Scientist: A tyrosine is the only aromatic residue in this site on a cyclic nucleotide-binding domain-containing protein from Dermacoccaceae. The binder is a nanobody, numbered sequentially rather than by antibody convention.

Target: MSSAQLKQILAGIDLFTGLSPAAIAQIAESGSNFRSGPGSNVITEGSKDSGLRVVLQGSANVVVGGEDRGQIGVGDYVGELSMIDGAPRSATITAGPEGVETFALSPMAFMPLVRNDGDIAAALLKTLVARLRKVEAAQK

Starting binder: QLQLVESGGGLVQAGGSMRLSCAASRNVVVVFNGWHRQAPGKQRELVAKITYDEISYADSVKGRFTISRDNTKNTVYLQMNSLKVEDTAVYYCAAIVSNSYDLYWGQGTQVTVSS

This is the structural model for those sequences.
């Protein structure tokens, strides 16, 4: 996965809407890439290895409380809120039939960027408010 | 993008049962599934929802309607029992996709409850 391809995927993440290219580059530099073989466990529900996981190649299956919640592919992600609040993993993720490559960004790597840059913090707040409004609209 | 297609609507007698289905065009992780209805001359209202941590119902349908999801078929269901004439409406399914937080609606299916 090239650096440019990674940045393009990261820029498409809803939580990062409104971040500058420089902020996206800092995020890309702060995380790590991992490969997981077919069917292997990527994330375990309840574990404290919180943070963002973005699918870069392949696919993964999402399971919550033993229930299949669907499949995620390139550009999809989990754990973006736990990157902010450090909450334990709320889902189990297993690699799909061809395996999966993921980008991981921990709360410990992400939150300093937010604390040191008010423009990042402001953009995150606007995105979270927009999400709340979408959920409120769906409930009417 | 994602398409939601409702089916299962039609004409039913009061006291009867009907099951609505909402099929998604692909297997996606969602943060919200909901069934809404809009009766003639009224605003659309949420009747049932599944979120990550909650299933809930409007007071007017509690005990009579059940929402469920079959992820192997990418389908959400609304089982409607003990139907009343006031349940007559166009029923819409909705979903919010976990990644983009985009809200998708189906085109609706008519449910008509006759006395």
């Amino acid at each position: 996965m090239s650096s440019a391809q990674l940045k393009q995927i990261l820029a498409g993440i809803d939580l990062f809407t409104g971040l500058s290219p420089a902020a996206i580059a800092q995020i890309a530099e702060s995380g790590s890439n991992f490969r997981s073989g077919p069917g292997s466990n990527v994330i375990t529900e309840g574990s404290k290895d919180s943070g963002l996981r973005v699918v870069l190649q392949g696919s993964a299956n999402v399971v919550v409380g033993g229930e299949d919640r669907g499949q995620i592919g390139v550009g999809d992600y989990v754990g973006e809120l736990s990157m902010i609040d450090g909450a334990p993993r709320s889902a189990t993720i297993t690699a799909g039939p061809e395996g999966v490559e993921t980008f991981a960004l921990s709360p410990m790597a992400f939150m300093p960027l937010v604390r040191n840059d008010g423009d990042i913090a402001a953009a995150l707040l606007k995105t979270l408010v927009a999400r709340l409004r979408k959920v409120e609209a769906a409930q009417k | 993008q994602l398409q939601l297609v409702e089916s299962g609507g039609g004409l039913v007698q009061a006291g009867g049962s009907m099951r609505l289905s909402c099929a998604a065009s692909r297997n996606v992780v969602v943060v919200f599934n909901g069934w809404h209805r809009q009766a003639p001359g009224k605003q659309r209202e949420l009747v049932a929802k599944i979120t990550y941590d909650e299933i809930s119902y409007a007071d007017s349908v509690k005990g009579r309607f059940t929402i469920s999801r079959d992820n192997t078929k990418n389908t959400v269901y609304l089982q409607m029992n003990s139907l009343k004439v006031e349940d007559t409406a166009v029923y819409y399914c909705a979903a919010i996709v976990s990644n983009s937080y985009d809200l998708y609606w189906g085109q609706g299916t008519q449910v008509t409850v006759s006395s």

Colleague: Every structure and outcome here comes from computation, not measurement.

Scientist: Binder N99, in CDR3, touches and hydrogen-bonds to target D76 and Y77. Is N99G likely to gain or lose affinity?

Colleague: Likely to lose it. No reliable pose emerges, perhaps because glycine lacks the amide that anchors the loop to the target strand.

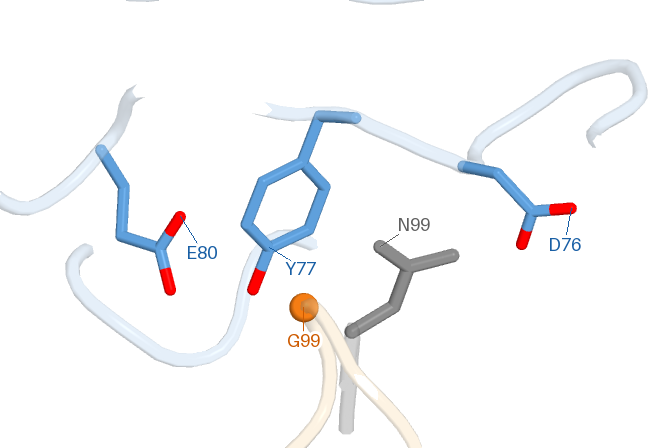
N99G beside target D76, Y77 and E80, with the old side chain gray, the new orange and target residues blue. Only one of the repeated predictions is pictured each time, with dashes for its possible hydrogen bonds; the text goes by what most predictions agree on, which may be fewer bonds.

Scientist: Binder Y52, in CDR2, grazes target V64, R69 and S90. Does Y52W affect binding?

Colleague: It seems to: predicted binding improves, making this mutant the baseline for comparison. The larger ring rests against target V62, V64 and A91, probably covering that nonpolar patch better. Binder S100 adds a backbone hydrogen bond to target K134.

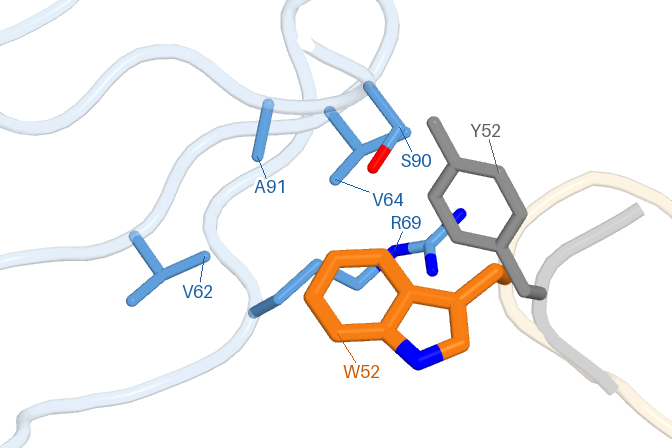
Y52W with target V62, V64 and A91.

Scientist: Binder V30, in CDR1, has no lasting target contact. Is the binder worse after V30F?

Colleague: Yes, it is predicted to bind worse. Phenylalanine finds no partner either, while CDR3 trades a backbone hydrogen bond to target R131 for one to K134, suggesting an indirect effect.

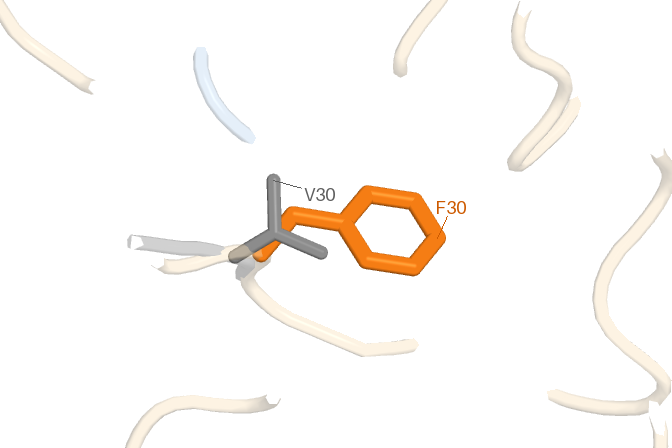
V30F, with no target residue close enough to draw.

Scientist: Binder V28, in CDR1, brushes target R69, G70 and Q71. Is V28T stronger or weaker than the baseline?

Colleague: Far weaker, by prediction. Threonine brushes the same residues, and binder N99 gains a hydrogen bond to target D76 while losing one to R131. That hardly explains so large a drop.

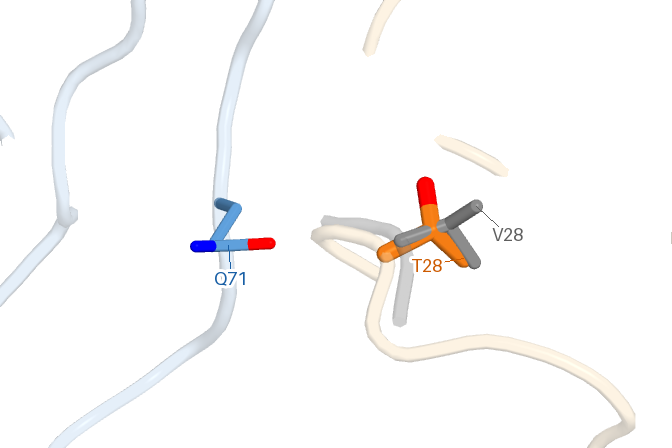
V28T beside target Q71.

Scientist: Binder T51, in CDR2, just reaches target R69. Could T51L weaken the interaction?

Colleague: Unlikely; it is expected to strengthen it, and joins the baseline. Leucine meets V135 on the target helix, and binder D53 forms a salt bridge with target R69. These gains plausibly outweigh the packing lost between binder W52 and target V64, and between binder N71 and target R69.

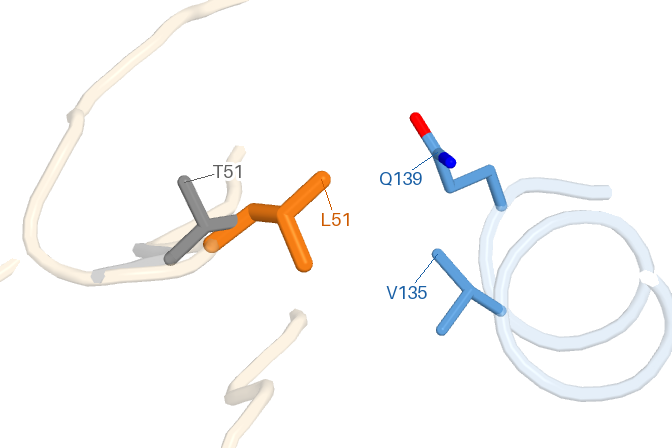
T51L near target V135 and Q139, with the old binder overlaid on the new pose.

Scientist: Binder V30 still lacks a steady partner. On this baseline, does V30F gain or lose affinity?

Colleague: It likely loses affinity. The ring stays unengaged, while binder N27 and V29 lose their packing against the target strands. Its bulk may displace CDR1.

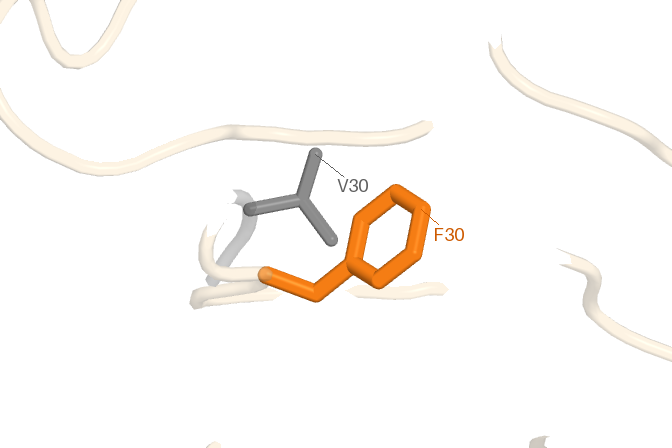
V30F, with no target residue within drawing range.

Scientist: Binder N33, in CDR1, makes no consistent target contact. Does N33Q affect binding?

Colleague: It doesn't appear to in the predictions, so N33 stays. Glutamine also engages nothing on the target, which may be why its length is tolerated.

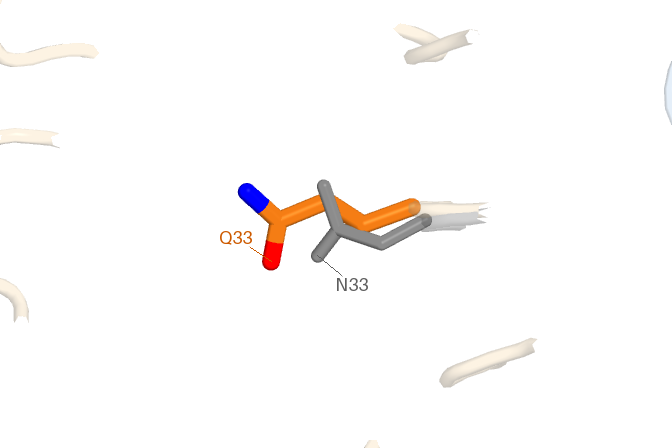
N33Q, with no target residue near enough to show.

Scientist: Binder W52 now only skims target V135. Is the binder worse after the reverse swap, W52Y?

Colleague: No, predicted binding is about the same, and W52 stays. Tyrosine skims that valine too, and binder R69 no longer sits near the like-charged target R69. Tryptophan's advantage seems to fade once L51 is present.

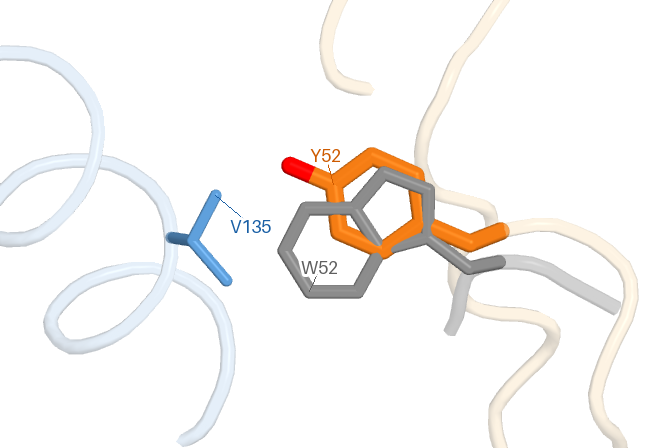
W52Y beside target V135.

Scientist: Binder F32, in CDR1, lies against target A138 and Q139, while binder N99 touches target Y77 and hydrogen-bonds to its backbone. Is F32L with N99V stronger or weaker?

Colleague: Much weaker, as modelled. Leucine keeps only target A138, and valine touches target D76 without hydrogen bonding. Losing either the ring or the amide could matter; this mutant cannot separate them.

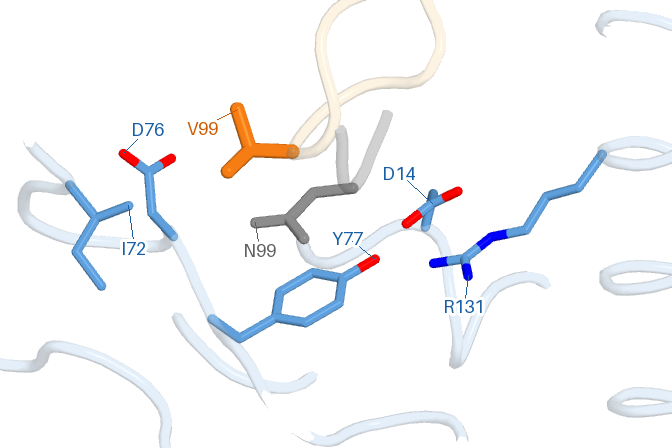
N99V among target I72, D76 and Y77.

Scientist: Binder N27, in CDR1, touches target G70 and pairs backbones with Q71. Binder Y101, in CDR3, rests on target R131 and V135. Could N27L with Y101M weaken the interaction?

Colleague: Yes, the predicted loss is large. Leucine touches target G70 and Q71 without the backbone bond. Methionine keeps target R131 and bonds through its backbone to K134, replacing binder S100 there, but misses target V135. Either swap could be responsible.

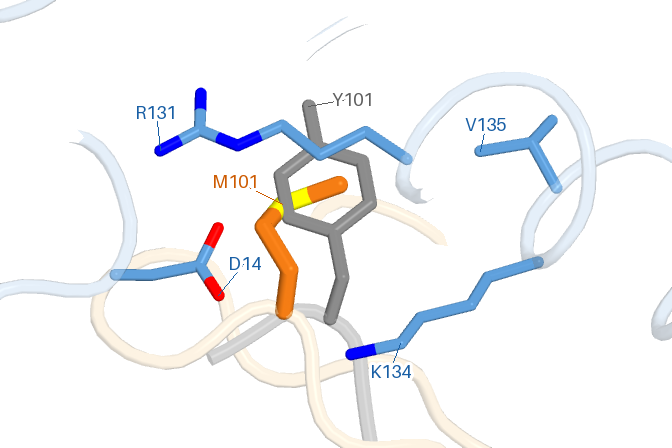
Y101M with target R131, K134 and V135.

Scientist: Binder I96, in CDR3, sits against target V135 and A138, and binder Y101 against target R131 and V135. Does I96M with Y101R gain or lose affinity?

Colleague: It likely loses a great deal, and no dependable pose results. Arginine may be repelled by target R131 and K134, though flexible methionine could also fit poorly.

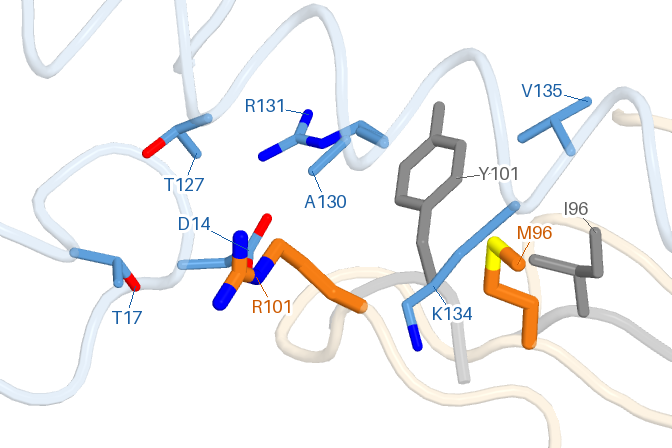
Y101R and I96M near target R131, K134 and V135.

Scientist: Does I96V alone, at that contact with target V135 and A138, affect binding?

Colleague: It seems to: computed binding weakens. Valine, one carbon shorter, loses target V135 and only grazes A138, suggesting that reach matters here.

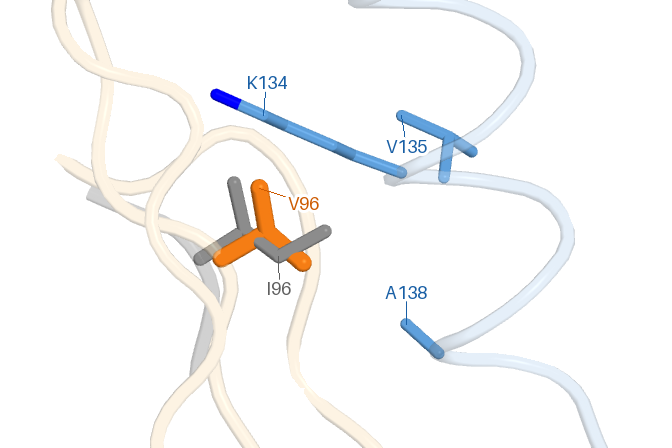
I96V facing target K134, V135 and A138.

Scientist: Binder L103, in CDR3, shares target A138 with binder I96. Is the binder worse after I96D with L103W?

Colleague: Yes, far worse in the prediction, with no trustworthy pose. Burying aspartate against a nonpolar helix face is probably costly, and tryptophan may crowd it, but neither effect is isolated.

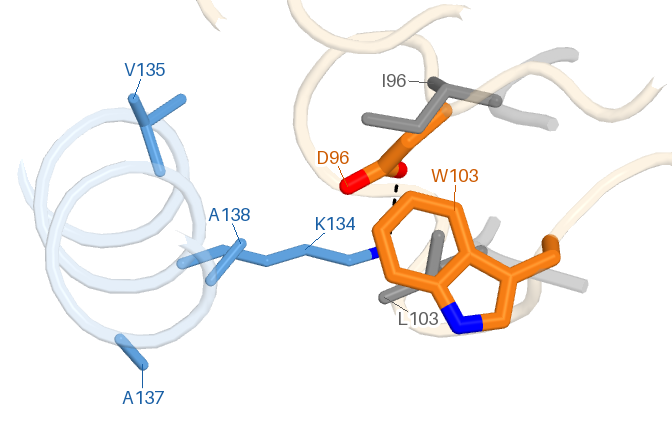
I96D and L103W near target V135, A137 and A138.

Scientist: Binder N99 touches target Y77 and hydrogen-bonds to its backbone. Is N99K stronger or weaker than the baseline?

Colleague: Weaker, by prediction. Lysine keeps the touch but loses the bond, and CDR1 loses packing against target V62 and G70. The short amide probably suits that backbone better.

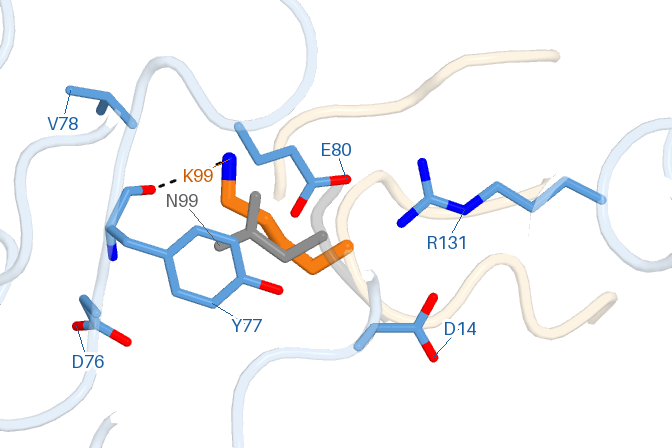
N99K among target D76, Y77 and R131.

Scientist: Binder V28 lightly touches target R69 and G70, and the backbone of binder S100, in CDR3, hydrogen-bonds to target K134. Could V28P with S100G weaken the interaction?

Colleague: Unlikely; predicted binding strengthens, and both swaps enter the baseline. Proline's contacts remain light, glycine keeps the bond, and binder N99 gains packing against target D76. Proline may stiffen CDR1 or glycine may relax CDR3, but neither earns the credit alone.

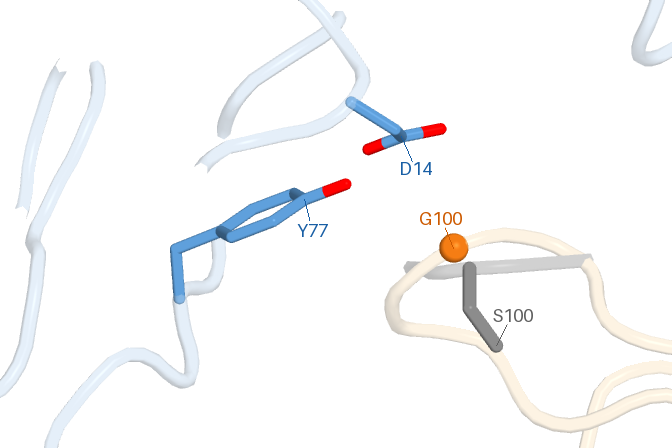
S100G near target D14 and Y77.

Scientist: Binder N33 has no steady partner, while binder G100 holds that backbone bond to target K134. Does N33Q with G100T gain or lose affinity?

Colleague: It likely loses affinity. Glutamine stays unengaged, threonine keeps the bond, and binder N99 even adds a backbone bond to target Y77. The contacts don't explain the loss.

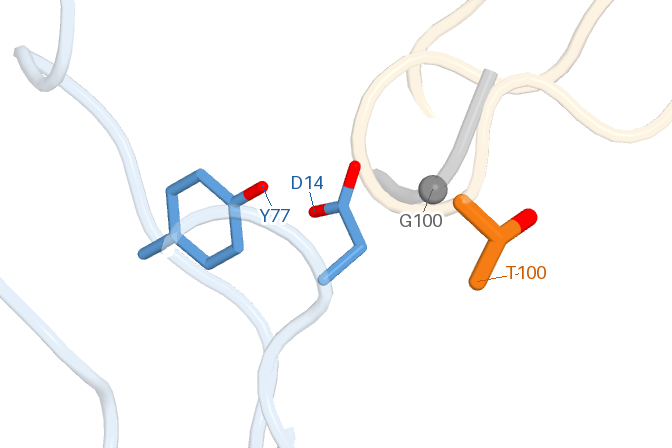
G100T near target D14 and Y77.

Scientist: Does N33Q by itself, at that same noncontacting position, affect binding on this baseline?

Colleague: Not according to the prediction, so the baseline stands. Glutamine again finds no partner. That points to G100T in the previous mutant, perhaps because a branched side chain strains a turn that accommodates serine or glycine.

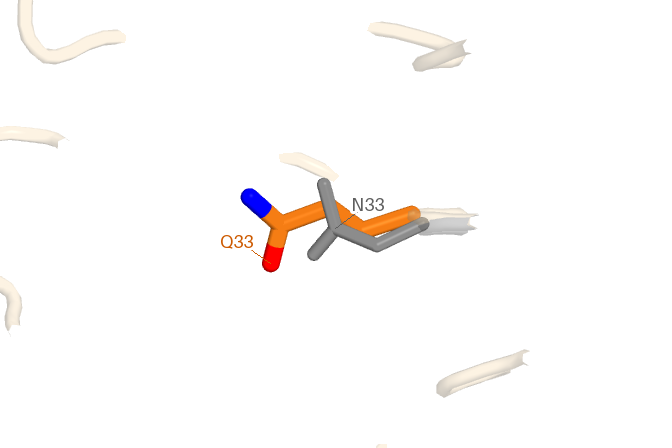
N33Q, with no target residue close enough to appear.

Scientist: Which design ranks highest overall?

Colleague: The one carrying V28P, T51L, Y52W and S100G. It is predicted to bind far better than the start, with a confidently modelled interface.

Its sequence: QLQLVESGGGLVQAGGSMRLSCAASRNPVVVFNGWHRQAPGKQRELVAKILWDEISYADSVKGRFTISRDNTKNTVYLQMNSLKVEDTAVYYCAAIVSNGYDLYWGQGTQVTVSS

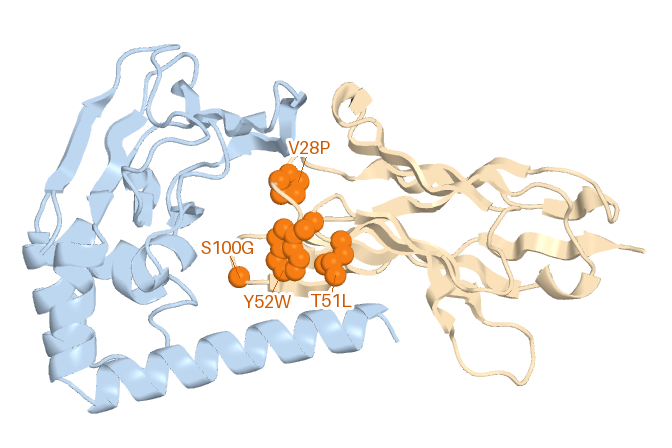
The whole final complex, with the target pale blue, the binder pale orange and side chains that differ from the start as orange spheres.

Scientist: What does this target want from a binder?

Colleague: The predictions favor nonpolar coverage of the target helix around V135 and A138, supplied by binder L51, I96 and L103 and the rings of F32 and Y101. Binder H36 and K49 add hydrogen bonds there. Along the target strands, they favor binder N99's amide against the backbone of target Y77, binder V29 against target V62 and G70, and acidic binder D53 opposite target R69.

In the binder's loops, they favor P28 together with G100, and accept tryptophan or tyrosine at 52 once L51 is present. They disfavor phenylalanine at 30, threonine at 28 or 100, shortening I96 and replacing N99. Charge at 96 or 101 also looks unfavorable, though that evidence comes only from paired swaps.